Target, a surface layer protein A domain-containing protein from Bacillota: MKKLAILTLTFLALTGSAYAVNIGDLENARGYSYMYRMNGQQYYADNRVIVRAGEGNNYEIIAKTYSHQGAMYYMTEYINHYYFNQDADTIYWTQDEINLIDARTGQILRRNIKKNPKLKELKPDTYGYMQAIYSKNMAIAAGQLKEVSN

Starting design, a minibinder of 94 residues: IDVSGLDDEDDSDFLLRALVMAAAARRRRAGDDSGEPVRLTVRIYDADQNPPGEDIVYAESLVEVPAVDSIDPEDVPASLRDLARAILRSALAQ

The two are predicted to dock like this:
């Protein structure tokens, strides 16, 4: 049986990995959800997010998303930072990493870590805004963020 | 190519790698080991700015991608690096 091996593998994953999820995981595993399709690319989200407190009532959500086009051998992993400004009712974001992944194996082919990612506003009625709201809803569902009714 | 989150000249390396990988995928699918350039149609769009249900593209062009064995920008022809940079510069001007 592999119960001890599973525990050991979990600790090894915490030290960094050359592997990410593969397309089979994105389509079949419970921790991932299909988001939308645009220009032949399908977009997915990791339902697990990280929440960081900001100034006042503001907060940041860090979320991984993925894109894959048809039968391509690779897919893209995005590390997104969403900045929610509750006073102004605005969402800003940066994309801090854009990584190339082997779609079949999950092997990270190239990491592209941005030194000075540009902060951009997400306008309502856009895919970017919808993705930010999805990440917020995941944080609320996981008890990491309390829903605030205005 | 989705340019949402691409925001400076250093991101042209990502575009270059994407072009090389897409060309390599086309060659593998076709069983092509001739070493000849691959013609790709490149669509430029910004997913985070698009309304749901619309496929708005900023530009569409046909590019030729030579056969290269590396995705490192220093290992590819200067003309392809310049092309990736020009594509990104155009997209950022939107």
């Amino acid at each position: 049986m592999k119960k001890l091996a599973i525990l050991t593998l979990t600790f090894l994953a915490l030290t960094g990995s050359a592997y990410a999820v593969n397309i089979g995981d994105l389509e079949n595993a419970r921790g991932y959800s299909y988001m939308y399709r645009m220009n032949g690319q399908q977009y997915y989200a990791d339902n697990r997010v990280i929440v960081r407190a900001g100034e006042g009532n503001n907060y940041e959500i860090i979320a991984k998303t993925y894109s894959h086009q048809g039968a391509m051998y690779y897919m893209t992993e995005y590390i997104n930072h969403y900045y929610f400004n509750q006073d102004a009712d605005t969402i800003y974001w940066t994309q801090d990493e854009i990584n190339l992944i082997d779609a079949r194996t999950g092997q990270i082919l190239r990491r592209n870590i941005k030194k000075n990612p540009k902060l951009k506003e997400l306008k309502p009625d856009t895919y970017g805004y919808m993705q930010a709201i999805y990440s917020k809803n995941m944080a609320i569902a996981a008890g990491q963020l309390k829903e605030v009714s205005n | 190519i989705d340019v949402s989150g691409l925001d400076d000249e250093d991101d042209s390396d990502f575009l270059l790698r994407a072009l090389v990988m897409a060309a390599a995928a086309r060659r593998r699918r076709a069983g092509d080991d001739s070493g000849e350039p691959v013609r790709l149609t490149v669509r430029i769009y910004d997913a985070d700015q698009n309304p749901p249900g619309e496929d708005i593209v900023y530009a569409e062009s046909l590019v030729e991608v030579p056969a290269v064995d590396s995705i490192d920008p220093e290992d590819v022809p200067a003309s392809l690096r310049d092309l990736a940079r020009a594509i990104l510069r155009s997209a950022l001007a939107q």

The site spanned the target's strands and their adjoining loops. In the starting design, the binder's first helix laid F14 against target T76, I98 and L100, and M21 against target Y74 and L109. A binder loop running from Y45 to D55 met target M38, N39, Y43, W93 and the stretch from T126 to G128. Binder D7 and D11 formed salt bridges with target K114, as binder D72 did with target R110.

All structures and binding outcomes here were predicted by a computer model, not measured. Each step mutated the best design up to that point, called the parent, and was compared with it.

The first step combined L6F and E54D, and predicted binding was reduced. In the parent, both were loop residues at the fringe of the interface, with L6 grazing target I98 and K114, and E54 grazing target M38. The variant could not be placed reliably on the target, so its contacts offered no explanation, and the starting design remained the parent.

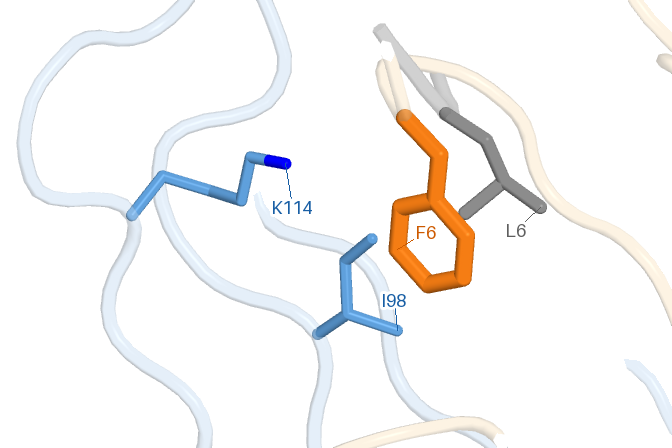
Binder L6F beside target I98 and K114, with the old side chain in gray, the new one in orange and target residues in blue. Dashes in these pictures mark polar contacts in a single prediction; only those that persist from model to model count as bonds in the text.

A47V, the second step, was predicted to weaken binding and was not kept. The loop alanine had only brushed target Y36, M38, Y43, Y127 and G128. Valine packed against target M38, Y43 and W93 and made a backbone hydrogen bond with G128, but neighboring binder D48 lost its backbone bonds to target T126 and G128. The branched side chain may have gained its packing by displacing the loop.

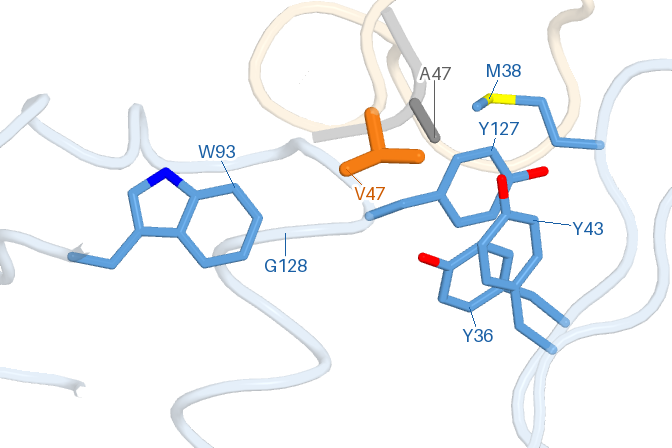
Binder A47V among target Y36, M38, Y43, W93, Y127 and G128.

With P51W and P52L in step three, the design was much less likely to bind, by the model. Binder P52 had rested on target T126 and Y127, while P51 lay loosely beside these and D125. No reliable bound structure emerged for the variant. Replacing both prolines may have loosened the loop, though neither mutation was tested alone, and both were dropped.

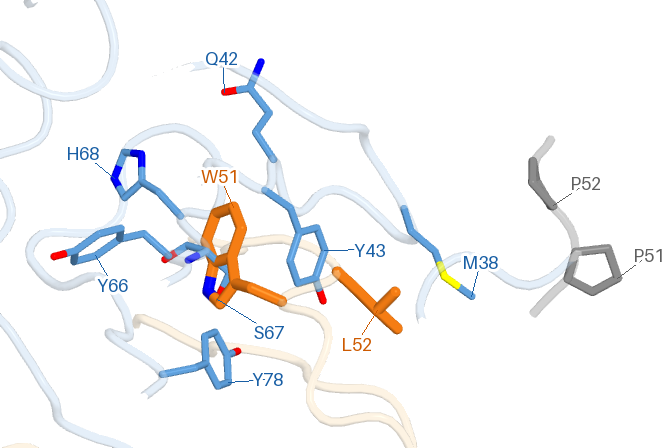
Binder P51W and P52L, with the variant laid onto the parent's pose and target M38, Q42, Y43, Y66, S67, H68 and Y78 drawn.

In step four, R17S greatly improved predicted binding. The arginine, on the binder's first helix, had packed against target L100 and R110, which held two positive charges close together. Serine scarcely reached either residue. Binder P73 now settled against target R110, binder F14 reached target N99, and binder D2 gained a backbone hydrogen bond to target Q69. Relief of repulsion and crowding around R110 was a likely cause, and this variant became the parent.

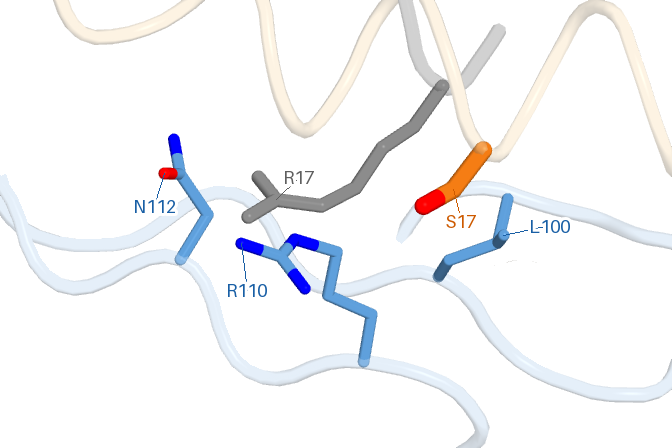
Binder R17S beside target L100, R110 and N112.

Step five paired S17W with V57N and was predicted to weaken binding sharply. Tryptophan pressed against target R110, where serine had left room, and the loop asparagine did not maintain valine's faint contact with target N39. Despite some gains elsewhere, binder M21 came away from target L109, and binder D2 and G53 lost backbone hydrogen bonds to target Q69 and Y127, respectively. Bulk at position 17 may have shifted the binder, but V57N could also have contributed. The parent was retained.

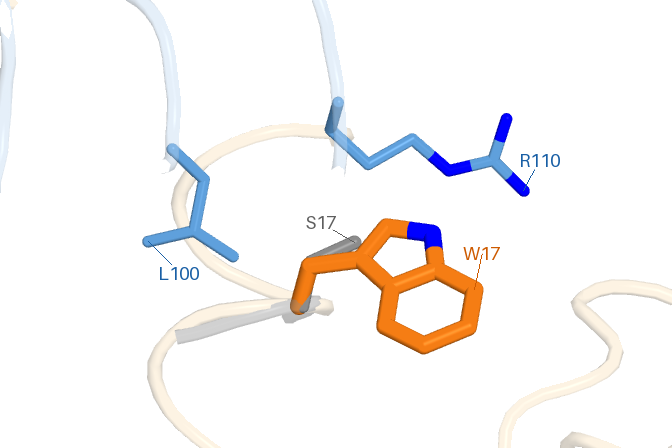
Binder S17W beside target L100 and R110.

R29E and P73I followed in step six, reducing predicted binding. Binder R29, in the first helix, had skimmed target A71, and glutamate made no lasting contact. The loop residue P73 had packed against target R110, which isoleucine hardly reached. That loss was the clearest structural difference, although its effect could not be separated from the charge reversal. Neither mutation was carried forward.

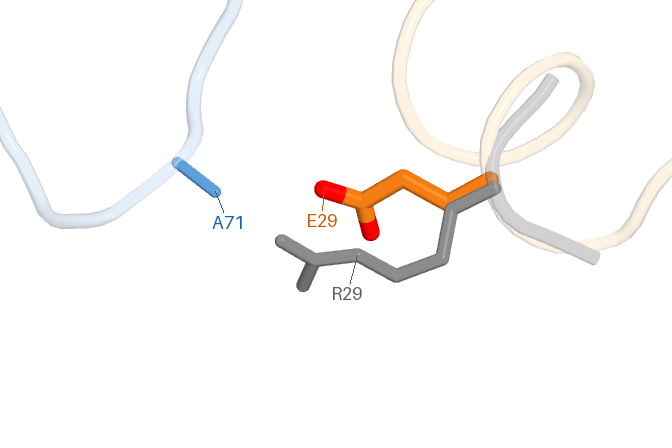
Binder R29E near target A71.

After D11S and F14L in step seven, predicted binding fell steeply, and the parent stayed in place. Binder D11 had made a salt bridge with target K114 and a hydrogen bond to N112, both of which serine gave up. Binder F14 had covered target T76, I98, N99, L100 and N112, whereas leucine held only I98 and L100. The helix thus lost both a charge pair and a broad aromatic contact, and either could have accounted for the result.

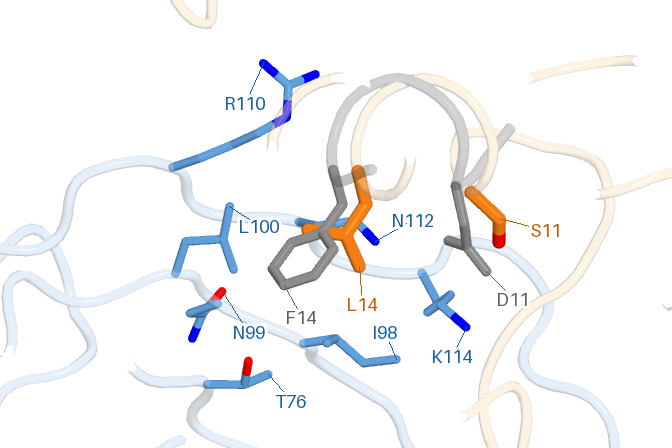
Binder D11S and F14L with target T76, I98, N99, L100, R110, N112 and K114.

Step eight introduced A18V and A47Q, which together were predicted to strengthen binding. On the helix, valine packed against target Y74, which alanine had only grazed. In the loop, glutamine kept alanine's contact with target Y43 and extended to M38 and W93. Binder D48 also gained a salt bridge with target K120, and binder D7 a hydrogen bond to the backbone of target K118. Both larger side chains plausibly filled spare room, and the pair was carried forward.

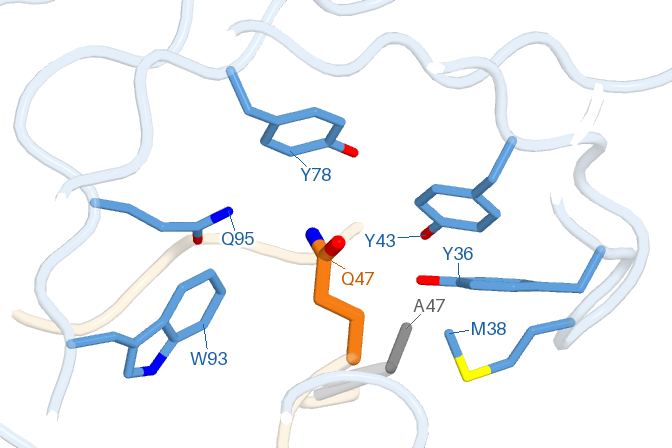
Binder A47Q among target Y36, M38, Y43, Y78, W93 and Q95.

The ninth step, D48E with I71T, made the design less likely to bind, by the model. Glutamate preserved the loop's contacts with target W93 and K120, and added packing against L122 and a backbone hydrogen bond to T126. Threonine, smaller and more polar than isoleucine, largely withdrew from target L109. The lost hydrophobic contact may have outweighed the gains, though the paired test left this open. Both mutations were discarded.

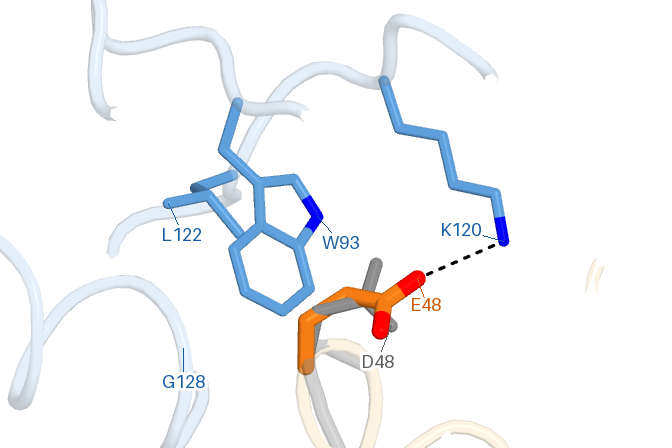
Binder D48E with target W93, K120, L122 and G128.

In step ten, M21Y and the reversion Q47A lowered predicted binding and were set aside. Tyrosine retained methionine's packing against target Y74 and L109, reached Y73 and hydrogen-bonded to D102, but binder A22 lost contact with target Y74. Alanine still met target M38 and Y43 but not W93, and the bonds to target K118 and K120 gained in step eight disappeared. This was consistent with glutamine supporting those interactions, without ruling out a cost from the tyrosine.

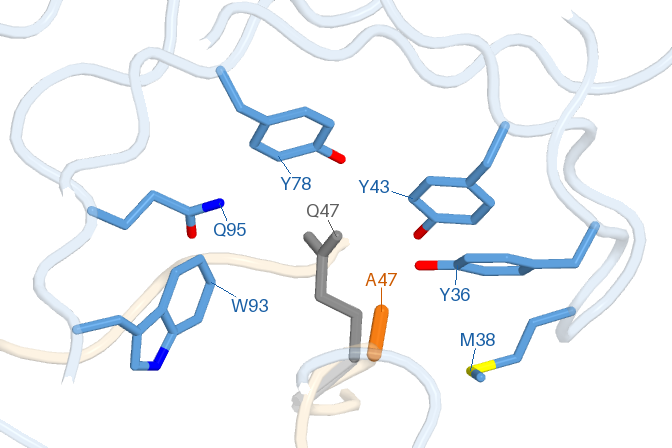
Binder Q47A among target Y36, M38, Y43, Y78, W93 and Q95.

V18M alone, in step eleven, was predicted to weaken binding. Both side chains packed against target Y74, and binder R43 even gained a hydrogen bond to target N39, so the contacts did not explain the outcome. A compact side chain may fit here better than a long, flexible one. Valine was kept.

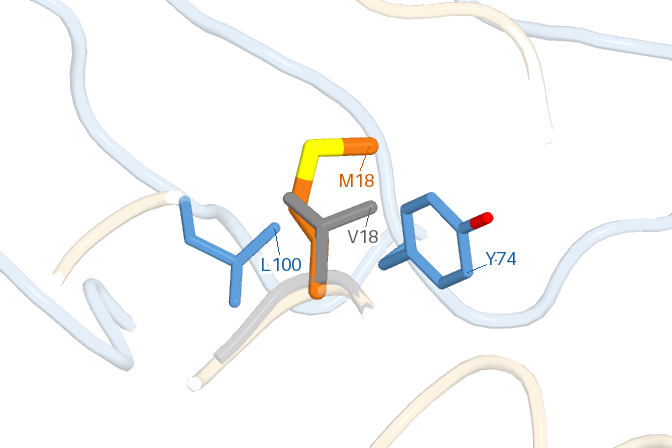
Binder V18M beside target Y74 and L100.

Step twelve brought S17Q and M21V, and predicted binding declined. Glutamine reached farther than serine, lying against target R110 and hydrogen-bonding to N112, while binder D11 lost its own bond to N112 and binder F14 left target N99. Valine kept methionine's contact with target Y74 but fell short of L109. Competition for N112 and the shorter reach at position 21 were both possible causes. The parent was unchanged.

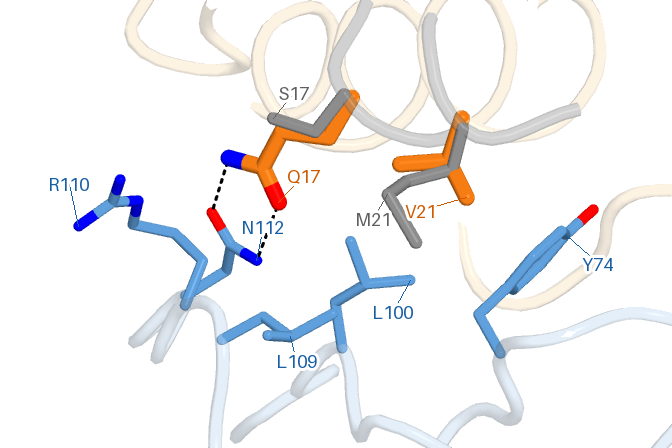
Binder S17Q and M21V with target Y74, L100, L109, R110 and N112.

With P51K and D55Y in step thirteen, the design was more likely to bind, by the model. Where proline had made only glancing contact, lysine packed against target D125 and T126 and formed a salt bridge with D125. Tyrosine gave up aspartate's hydrogen bond to the backbone of target N39 but covered both M38 and N39. Binder Q47 gained a hydrogen bond to target Y36, and binder D48 recovered its backbone bond with target G128, although some contacts elsewhere lapsed. The charge pair, the wider packing or both may have helped, and this variant became the parent.

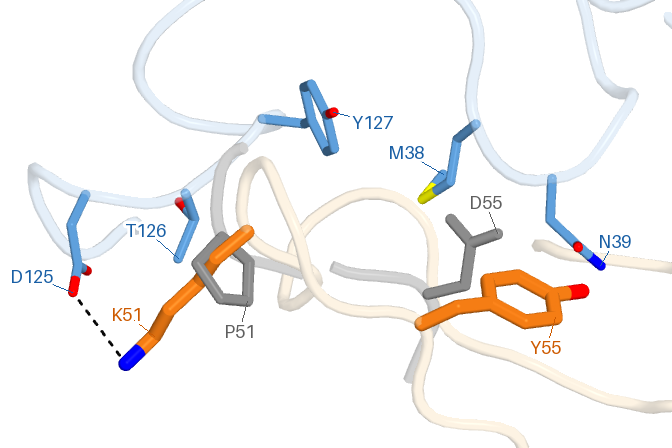
Binder P51K and D55Y with target M38, N39, D125, T126 and Y127.

M21E and Q47D, in step fourteen, left predicted binding about the same. Glutamate stayed on target Y74 and traded L109 for packing against Y73 and L100 and hydrogen bonds to Y73. Aspartate exchanged glutamine's hydrogen bonds to target Y36 and Q131 for bonds to the backbone of Y127 and G128, while binder D48 lost its packing against target W93 and its salt bridge with K120. Gains and losses appeared to cancel, and the parent was retained.

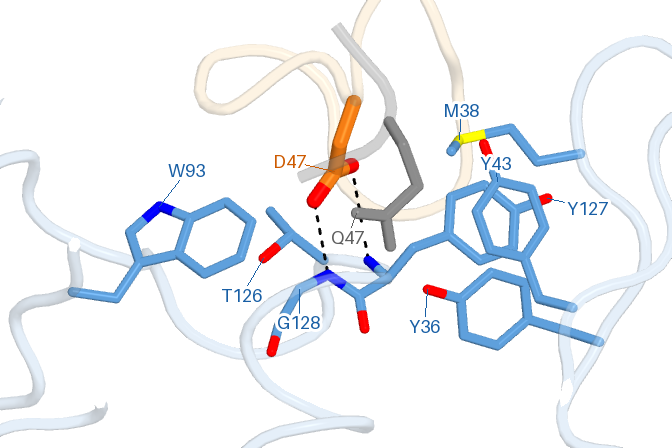
Binder Q47D among target Y36, M38, Y43, W93, T126, Y127 and G128.

In step fifteen, S4K reduced predicted binding and was not adopted. The loop serine had lightly touched target Y43, Y78 and I98, and lysine packed against both tyrosines. However, binder D2 lost its hydrogen bonds to target Q69, and binder Y45 came off target M38, suggesting that the longer side chain disturbed its surroundings.

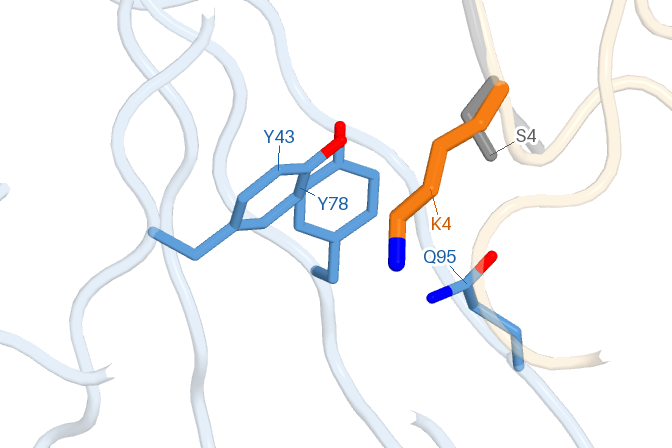
Binder S4K beside target Y43, Y78 and Q95.

Step sixteen combined D13M and Q49R, which were predicted to weaken binding greatly. Binder D13, on the helix, had lain just within reach of target R110, and Q49, in the loop, had skirted target K120, E121, L122 and T126. The variant had no dependable placement on the target. Making the binder more positive near R110 and K120 may have been unfavorable, but no contacts were available to support this. Neither mutation was kept.

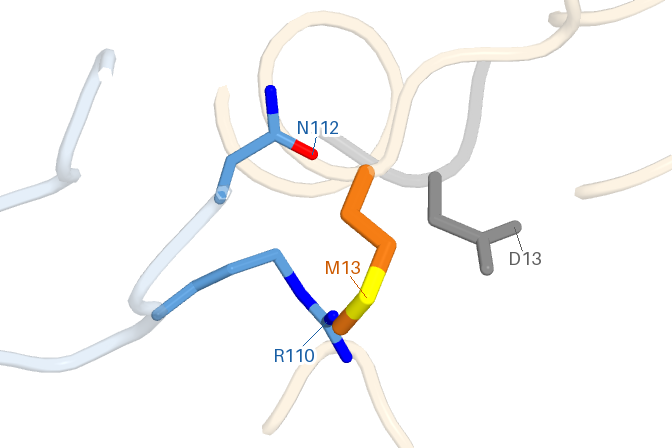
Binder D13M near target R110 and N112, with the variant laid onto the parent's pose.

The best design of the series came from step thirteen and carried R17S, A18V, A47Q, P51K and D55Y. Its interface was modelled with confidence, and its predicted binding was much improved over the start.

Final design: IDVSGLDDEDDSDFLLSVLVMAAAARRRRAGDDSGEPVRLTVRIYDQDQNKPGEYIVYAESLVEVPAVDSIDPEDVPASLRDLARAILRSALAQ

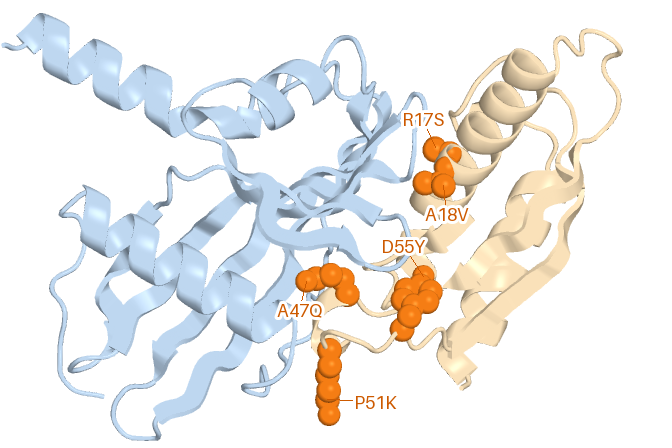
The whole final complex, with the target in pale blue, the binder in pale orange and the side chains that differ from the start as orange spheres.

Overall, the predictions favored a binder helix with a hydrophobic face: aromatic F14 over target I98 and L100, compact V18 on target Y74, and M21 spanning target Y74 and L109, though glutamate was tolerated there alongside Q47D. The clearest single preference was for a small, uncharged residue at binder position 17, leaving target R110 to binder D72 and P73. In the loop, the favored design had polar Q47 bonding to target Y36 and Q131, aromatic Y45 and Y55 against target M38, and P52 on target Y127. Its charges complemented the target's, with binder D7, D8, D11 and D48 facing target K114, K118 and K120, and binder K51 facing target D125.

The predictions disfavored arginine at binder position 17, valine at 47, methionine at 18 and lysine at 4. On the weaker evidence of paired mutations, they also argued against bulk at 17, trimming D11, F14 or I71, replacing P73 or both P51 and P52, and adding net positive charge near the target's basic residues. Extra packing was generally not favored when it came at the expense of the existing polar contacts without supplying new ones.